# Fitting a Minibinder to a DUF523 Surface

The binder covers a surface built from helices, a short strand and adjoining loops of a DUF523 domain-containing protein from Myxococcaceae. Much of this surface is nonpolar, with charged side chains scattered around it.

Target sequence: MGGTGPSGTGAPAASEPGGDGTRESTTAIRDGVPEAPREARTAALSEAQVVLVSACLLGEACRYDGCSKGSEKVLAALEGKEVVPVCPEVGSGLPVPRPPVELSGGTGVDVWTGRARALEREAGVDRTEDFRRGARLALEAARTFGATVALLKEKSPSCGSRHVYEAGKLRAGEGITTALLRAEGITVLGDEDLP

Starting binder, 83 residues: QEEEEDENFSEKSIKNWFRKLRKRILFLRKLRPPPHEEAAEDPKAAAAYKKQFLLPLKYFLKWLRKDGRKFLRRLRRWRRRKQ

Folding the sequences together gives this model.
């Protein structure tokens, strides 16, 4: 049990707590939680008073060099709401510079079950536990601030809500953080879901 | 709207607000970079820590200013009614 959870795989398992109060979420993350219909996700965001948001959609939001096409839509969607920024992709501390990371062997659910990894694209350095740690921090933020909805950066190995990159190829699937948040009952939208 | 919220305001509301504040402060302290100068030597590492800590702090302070002022106004009105 690499994640110290109470399951039979490398994800948080039955005999090891990754925060022991997460037994039900460990089961859900192993099986995956289907993405809610678009209308339900949109309504949840509209009604939410507290939203967990990928920092890259906010931190350079005034600039949005990496998220330029979605910046006005993001700001509009967040009008009047409490915003809780998170940066799960940098949960490993102080890497400089940090090479791009992609999923290998599956998607976010598969990472939690031990079937997949998060690897640096060029050097193959395994960043899987760093990304798991970032996801757990995002969940803690959501719980601490009372966010029931997350607006995350699409196509990110951590935050992708519908698509991630694996071996340079865009594929259907969710990021590591998205998988955990959905297992914990948090509604996740990608920035590309915004109208 | 304020009148309906004020009618529901109670000692439990006060305890809940401070509990919420305390939880948020404690969480933000966990994001704080170590006081270690090694993190500041690399501009990209410093930028990463700014996103990891300073951005959440900025949004927390925005919340504190808005929600804290509202809380203090409700608290003062509640105290006047009890006097």
């Amino acid at each position: 049990m690499g994640g110290t959870g109470p399951s039979g795989t490398g994800a948080p398992a039955a005999s090891e707590p990754g925060g022991d109060g997460t037994r039900e979420s460990t089961t859900a993350i192993r099986d995956g939680v289907p993405e809610a219909p678009r209308e339900a996700r949109t309504a949840a965001l509209s009604e939410a008073q507290v939203v967990l948001v990928s920092a890259c959609l906010l931190g350079e939001a005034c600039r949005y060099d990496g998220c330029s096409k979605g910046s006005e839509k993001v700001l509009a969607a967040l009008e009047g709401k409490e915003v809780v920024p998170v940066c799960p992709e940098v949960g490993s501390g102080l890497p400089v510079p940090r090479p791009p990371v992609e999923l290998s062997g599956g998607t976010g659910v598969d990472v939690w079950t031990g079937r997949a990894r998060a690897l640096e694209r060029e050097a193959g350095v395994d960043r899987t536990e760093d990304f798991r740690r970032g996801a757990r921090l995002a969940l803690e933020a959501a719980r601490t601030f009372g966010a029931t909805v997350a607006l995350l950066k699409e196509k990110s190995p951590s935050c992708g809500s519908r698509h991630v990159y694996e071996a340079g190829k865009l594929r259907a699937g969710e990021g590591i953080t998205t998988a955990l948040l959905r297992a914990e009952g948090i509604t996740v939208l990608g920035d590309e879901d915004l109208p | 709207q304020e009148e309906e919220e004020d009618e529901n305001f109670s000692e439990k509301s006060i305890k809940n607000w401070f509990r919420k504040l305390r939880k948020r402060i404690l969480f933000l302290r966990k994001l704080r970079p170590p006081p270690h100068e090694e993190a500041a030597e690399d501009p990209k590492a410093a930028a990463a820590y700014k996103k990891q800590f300073l951005l959440p702090l900025k949004y927390f302070l925005k919340w504190l200013r808005k929600d804290g002022r509202k809380f203090l106004r409700r608290l003062r009105r509640w105290r006047r009614r009890k006097q």

Two binder helices make the initial contacts. Helix 2 lies against the target helix running from Leu137 to Phe145, while helix 4 covers the target strand from Glu82 to Pro85 and nearby residues.

Each candidate makes one substitution in the best design so far and is compared with it. All structures and outcomes come from computational prediction of the interface, not from measurement.

## The loop after helix 2

Binding after P33K is predicted to be better than that of the starting design. Neither proline nor lysine at this loop position makes a lasting contact with the target, but nearby binder residues gain some: Pro35 settles against target Ser92 and Gly93, and His36 forms a hydrogen bond to the Ser92 backbone. Proline restricts backbone geometry, so its removal may let the loop approach the target more closely. P33K is carried forward.

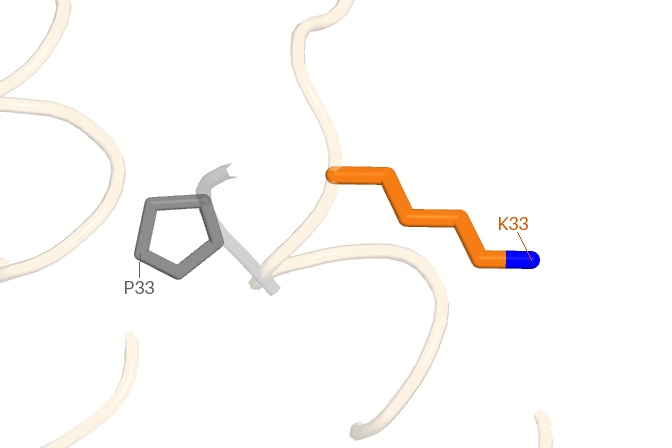
Close-up of P33K, with the old side chain gray and the new one orange; target residues, otherwise blue, are too distant to be drawn. In every panel, a dashed line is a polar contact in that particular model; the discussion ignores those that don't recur across predictions.

## The helical faces

In the Y59R variant, the modelled interaction is greatly weakened. Binder Tyr59, on helix 4, rests against target Leu58, Val83 and Pro85, whereas the arginine variant cannot be placed with confidence. A charged group is probably a poor match for this nonpolar patch. Tyr59 stays.

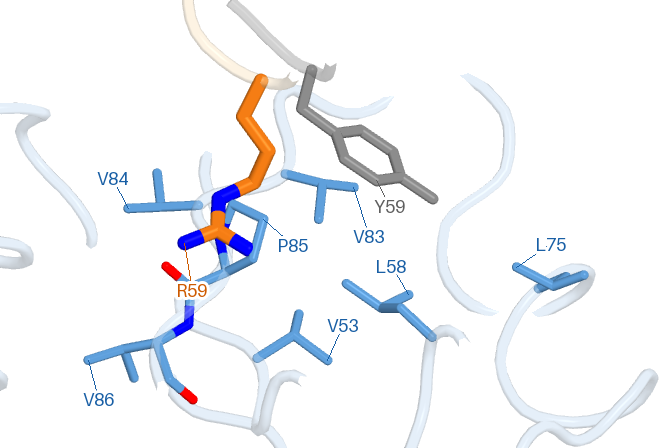
Y59R laid onto the earlier design's pose, near target Leu58, Val83 and Pro85.

With L55R, predicted binding drops sharply. Binder Leu55, one helical turn from Tyr59, touches target Ala55, Leu58 and Pro85; arginine keeps only Ala55. The likely cost is lost hydrophobic packing, together with the penalty for drawing a charge out of water. The candidate is set aside.

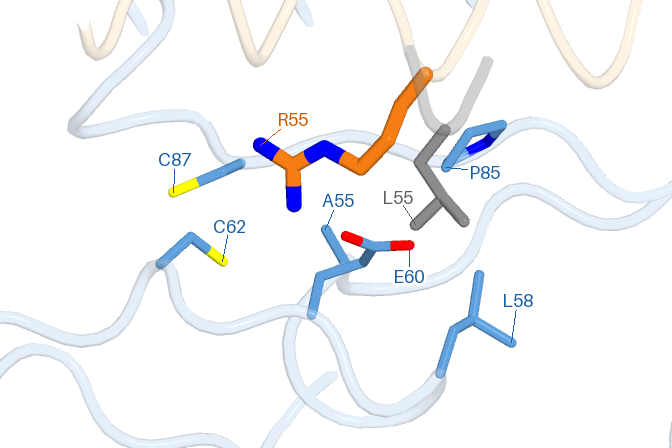
L55R among target residues including Ala55, Leu58 and Pro85.

The Y59L substitution seems to hurt badly in the model. Leucine contacts target Val83, Val84 and Pro85 but lacks tyrosine's contact with Leu58. Elsewhere, binder Tyr49 gains target Gly91, while binder Leu55 and Trp63 lose target Ala55 and Glu82, respectively. Hydrophobic character alone appears insufficient here, and the disturbance to neighbouring residues may matter. Tyrosine is retained.

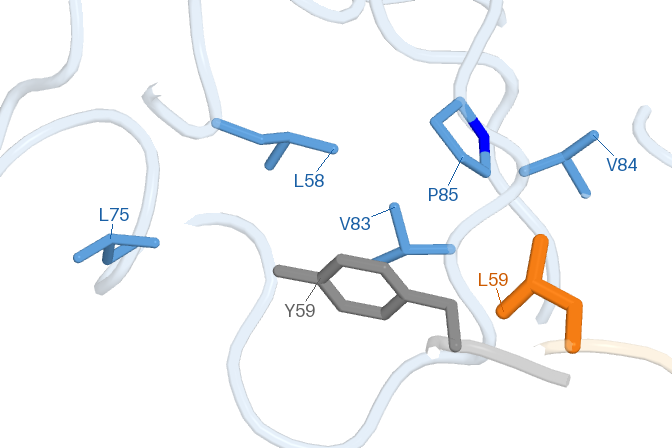
Y59L beside target Leu58, Val83, Val84 and Pro85.

Binding after F27N is predicted to be far worse than that of the best design so far. On binder helix 2, Phe27 spreads its ring across target Leu137, Glu140, Ala141 and Phe145. With asparagine, no reliable bound arrangement emerges. A small polar amide presumably cannot replace so broad a nonpolar face, and Phe27 is kept.

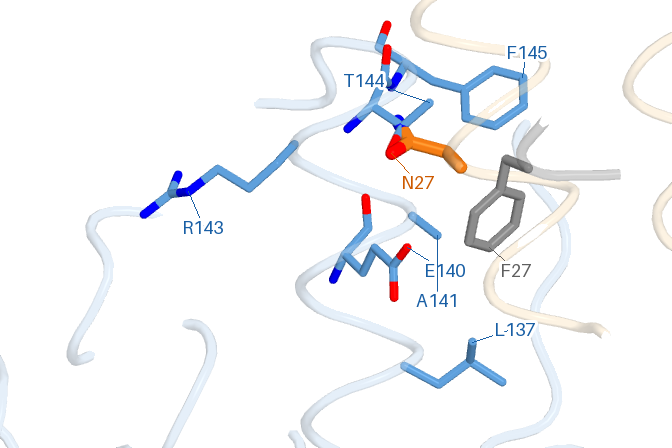
F27N laid onto the earlier design's pose, with target Leu137, Glu140, Ala141 and Phe145.

In the R24K variant, the computed interaction is about as strong as before. Both side chains reach from helix 2 to form a salt bridge with target Glu82 and lie against target Phe145. Each offers a positive charge on a hydrocarbon stalk, which plausibly explains their equivalence. With no clear gain, Arg24 remains.

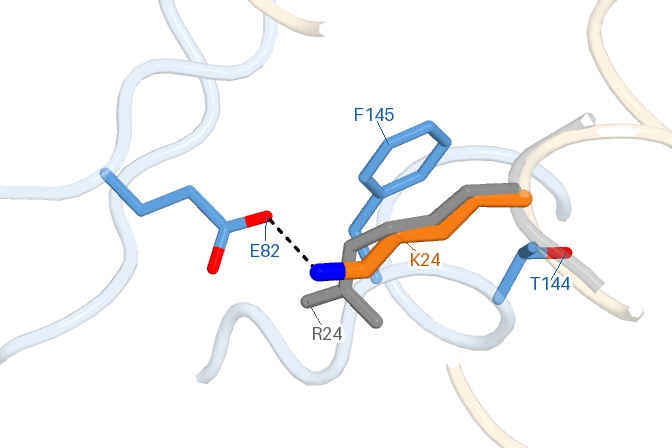
R24K with target Glu82, Thr144 and Phe145.

With A48K, binding falls steeply, according to the model. The methyl group of binder Ala48, on helix 4, nestles against target Val90, Pro95 and Val96. Lysine retains only Val96, the binder shifts, and its loop loses the Pro35 contacts with target Ser92 and Gly93 and the His36 bond to Ser92. There seems to be too little room for a long, charged side chain, so that a local misfit spreads along the interface. Ala48 stays.

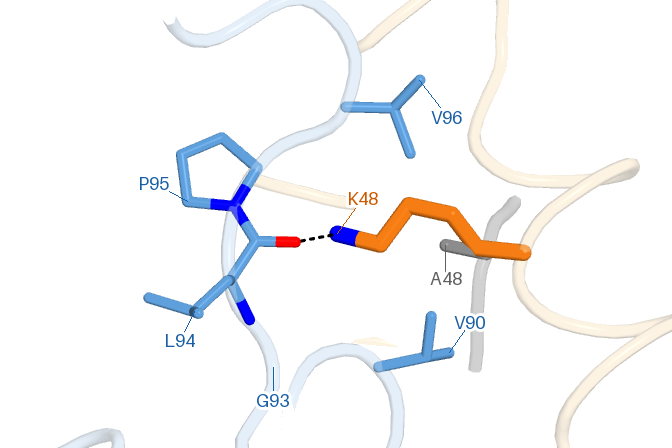
A48K next to target Val90, Pro95 and Val96.

The F27W substitution seems to make little difference to predicted binding. Tryptophan covers the same target residues as phenylalanine. Binder Lys23 gains a hydrogen bond to the backbone of target Thr144, while binder Leu31 loses contact with target Leu137. Taken with F27N, this suggests that the site rewards an aromatic face and tolerates a larger one. Phe27 is retained.

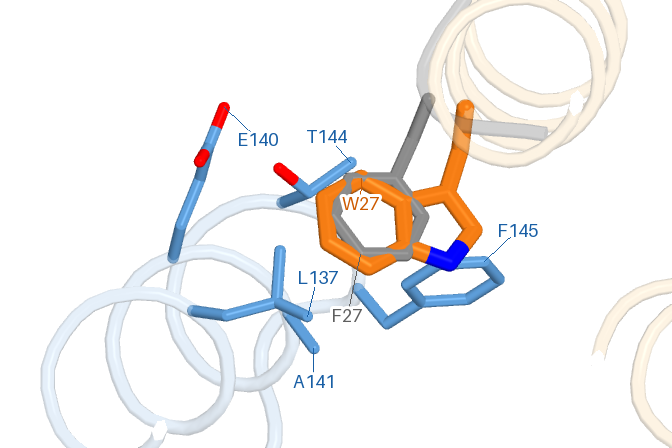
F27W against target Leu137, Glu140, Ala141 and Phe145.

## The loop and the length of helix 4

Binding after H36N is predicted to be on par with that of the best design so far. In the binder loop, His36 hydrogen-bonds to the target Ser92 backbone and to target Arg133, against which it also packs. Asparagine only grazes both. The contacts do not explain the tie, although exposed hydrogen bonds often contribute little because water can replace them. His36 stays.

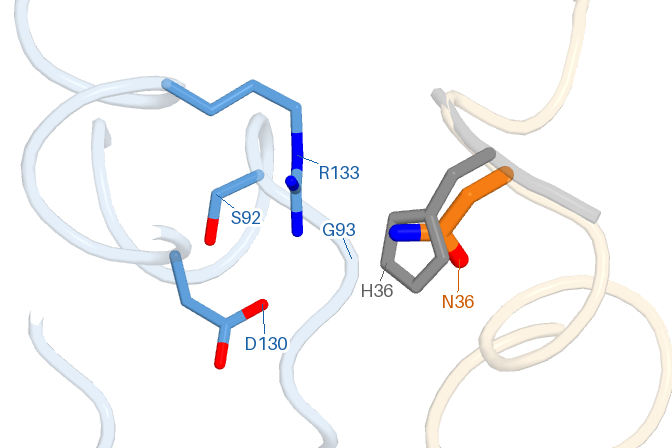
H36N near target Ser92, Gly93, Asp130 and Arg133.

In the P56L variant, the modelled interaction is strengthened. Binder Pro56 touches only target Pro85, whereas leucine spans Pro85 and Phe145, linking the target's strand and helix. Binder Gln52 gains packing against target Val86 and a hydrogen bond to the Cys87 backbone, and binder Tyr49 reaches target Gly91. In exchange, binder Lys30 loses its packing against target Glu140, and binder Leu55 loses target Ala55 and Leu58.

Two effects may contribute. Leucine covers more nonpolar surface, and it restores a backbone hydrogen-bond donor within helix 4 that proline lacks. P56L is carried forward, making P33K+P56L the best design so far.

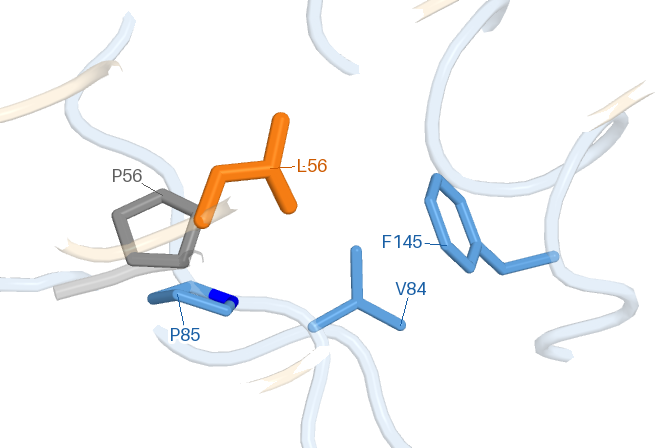
P56L with target Val84, Pro85 and Phe145.

With A45D, predicted binding drops by a wide margin. Binder Ala45, on helix 4, sits against target Pro95, but aspartate merely brushes target Gly93. Binder His36 also loses its bond to target Ser92, and binder Gln52 its packing against target Cys87 and Val90. A carboxylate is larger than a methyl group and strongly hydrated, which probably makes this close approach unfavorable. Ala45 is kept.

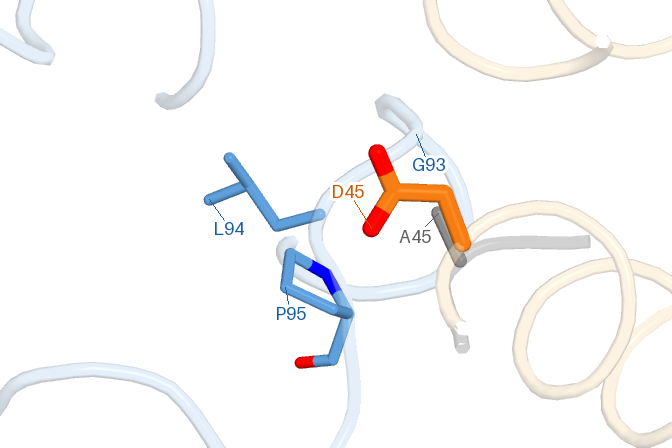
A45D beside target Gly93, Leu94 and Pro95.

The K66R substitution appears neutral in the model. Farther along helix 4, lysine and arginine alike make only marginal contact with target Gly80. Exchanging one positive residue for another at the edge of an interface would be expected to matter little. Lys66 remains.

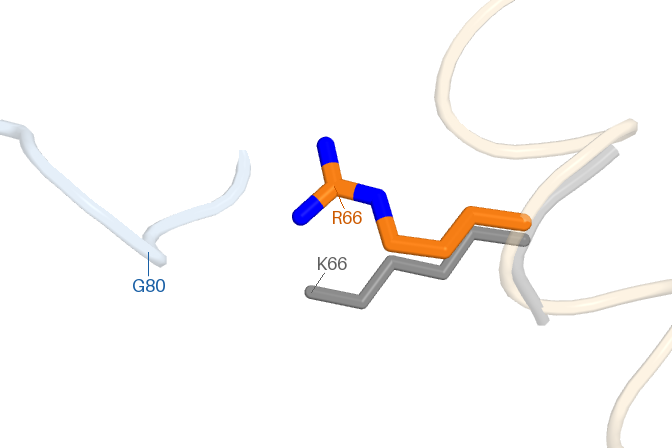
K66R near target Gly80.

Binding after H36N, now made in the P33K+P56L background, is predicted to match that of the best design so far. Histidine's hydrogen bonds to target Ser92 and Arg133 again give way to glancing contacts. The same result in two backgrounds supports the inference that these bonds are dispensable. The substitution is not adopted.

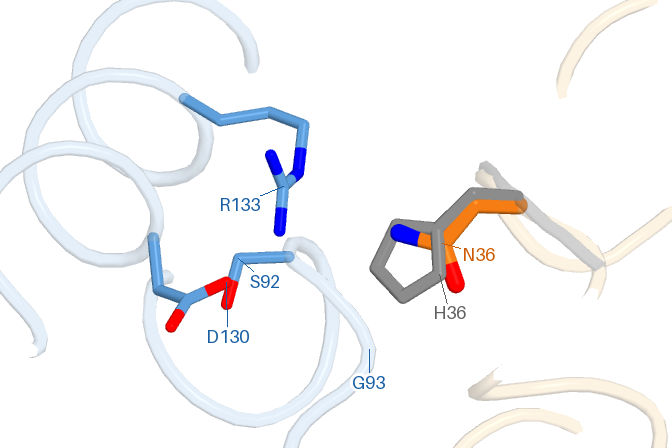
H36N with target Ser92, Gly93, Asp130 and Arg133.

## Around the target strand

In the L56Y variant, the computed interaction is weakened. Tyrosine keeps leucine's contact with target Pro85 and adds a hydrogen bond to its backbone, but gives up target Phe145. Binder Arg24 loses its bond to the Phe145 backbone, and binder Gln52 loses its packing against target Val86 and its bond to Cys87. New contacts from binder Lys30, Lys44 and Gln52 to target Glu140, Pro95 and Gly91, respectively, apparently do not compensate. The rigid ring may fit less well than branched Leu56, which stays.

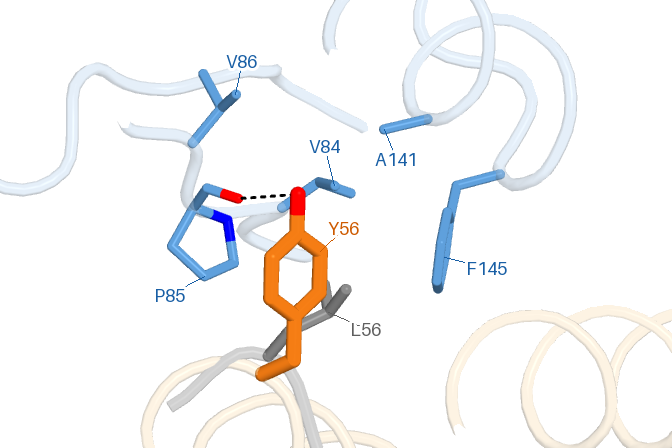
L56Y among target Val84, Pro85, Val86, Ala141 and Phe145.

With L56E, modelled binding falls sharply. Glutamate touches target Pro85 but not Phe145, and the binder changes position. Helix 2 rearranges its contacts: among other changes, Phe27 loses target Leu137 and Arg24 loses its bond to the target Phe145 backbone. A salt bridge appears between binder Asp42 and target Arg133 without rescuing the candidate. The series at position 56 suggests a preference for a medium-sized nonpolar residue that reaches both target rings. Leucine is retained.

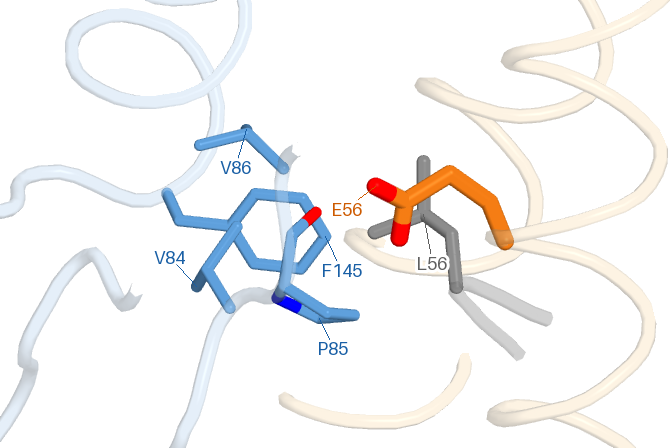
L56E with target Val84, Pro85, Val86 and Phe145.

The Y59S substitution seems to leave predicted binding about the same. Serine gives up tyrosine's packing against target Leu58, Val83 and Pro85, but hydrogen-bonds to the Val83 backbone. Binder Gln52 trades packing against target Cys87 and Val90 for a bond to the Pro85 backbone, binder Arg24 gains target Thr144, and binder Leu56 loses target Phe145.

The new hydrogen bonds may offset the lost packing, so a ring at position 59 is not essential in this design. Arginine and leucine were tested before P56L, however, and the background may also contribute to the contrast. Tyr59 stays.

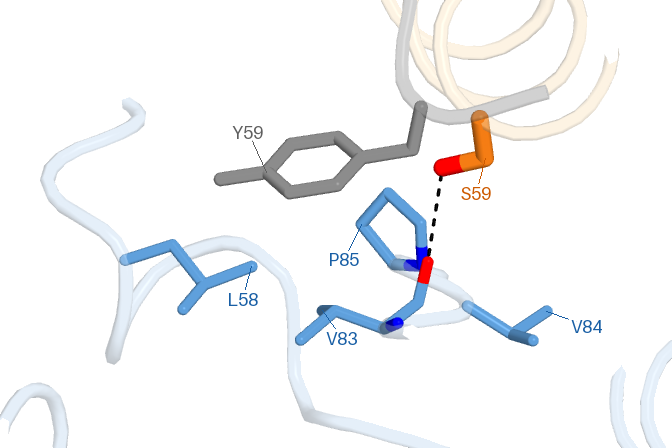
Y59S beside target Leu58, Val83, Val84 and Pro85.

Binding after Y49N is predicted to be worse than that of the best design so far. Binder Tyr49, on helix 4, lies against target Gly91, while asparagine scarcely reaches Val90 and Gly91. Nearby contacts reshuffle: target Gly93 exchanges binder Pro35 and Ala39 for Ala45 and Ala48, and Ala45 loses target Pro95. Glycine leaves its backbone exposed, and a broad ring probably covers it better than a short amide. Tyr49 is kept.

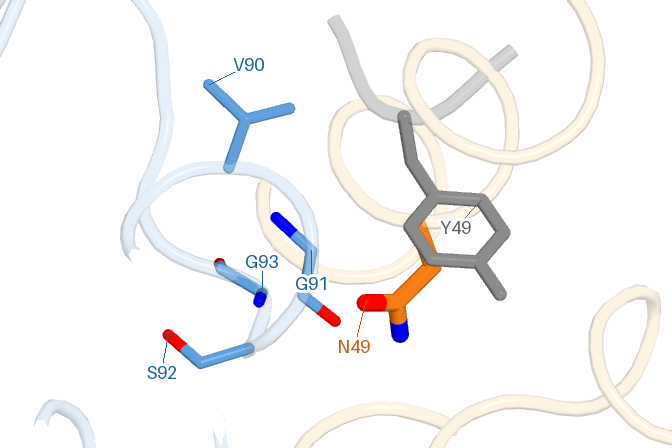
Y49N near target Val90, Gly91, Ser92 and Gly93.

## The interface as a whole

The best design overall is P33K+P56L. It is predicted to bind far better than the starting design, and its interface is modelled with confidence.

Final sequence: QEEEEDENFSEKSIKNWFRKLRKRILFLRKLRKPPHEEAAEDPKAAAAYKKQFLLLLKYFLKWLRKDGRKFLRRLRRWRRRKQ

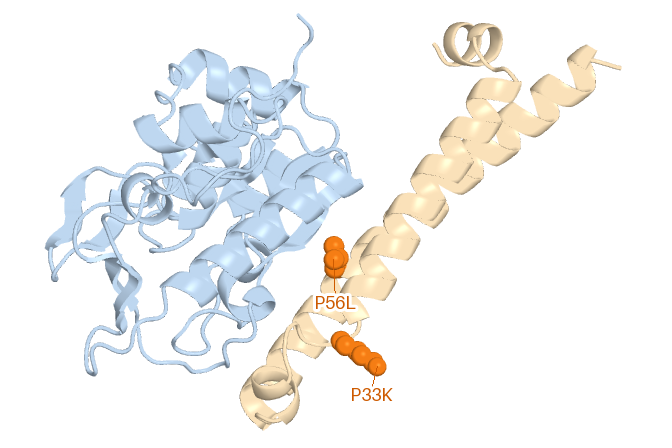
The final complex, with the target pale blue, the binder pale orange and the side chains changed by P33K+P56L as orange spheres.

The predictions favor a nonpolar core around target Pro85 and Phe145. On the binder, this means an aromatic residue, phenylalanine or tryptophan, at position 27 and leucines at 55 and 56. Beside the core, either arginine or lysine at binder position 24 pairs with target Glu82. Binder position 59 accepts tyrosine for packing or, at least alongside Leu56, serine for a hydrogen bond to the target backbone, while leucine and arginine fare poorly where tested.

Against the target segment from Val90 to Val96, the predictions favor small alanines at binder positions 45 and 48 and tyrosine at 49. In the binder loop they prefer lysine to proline at 33, apparently for indirect reasons, and positions 36 and 66 tolerate the replacements tried. They argue against charged side chains at 45, 48, 55 and 56, a bulky ring at 56, and a short polar amide in place of the rings at 27 and 49.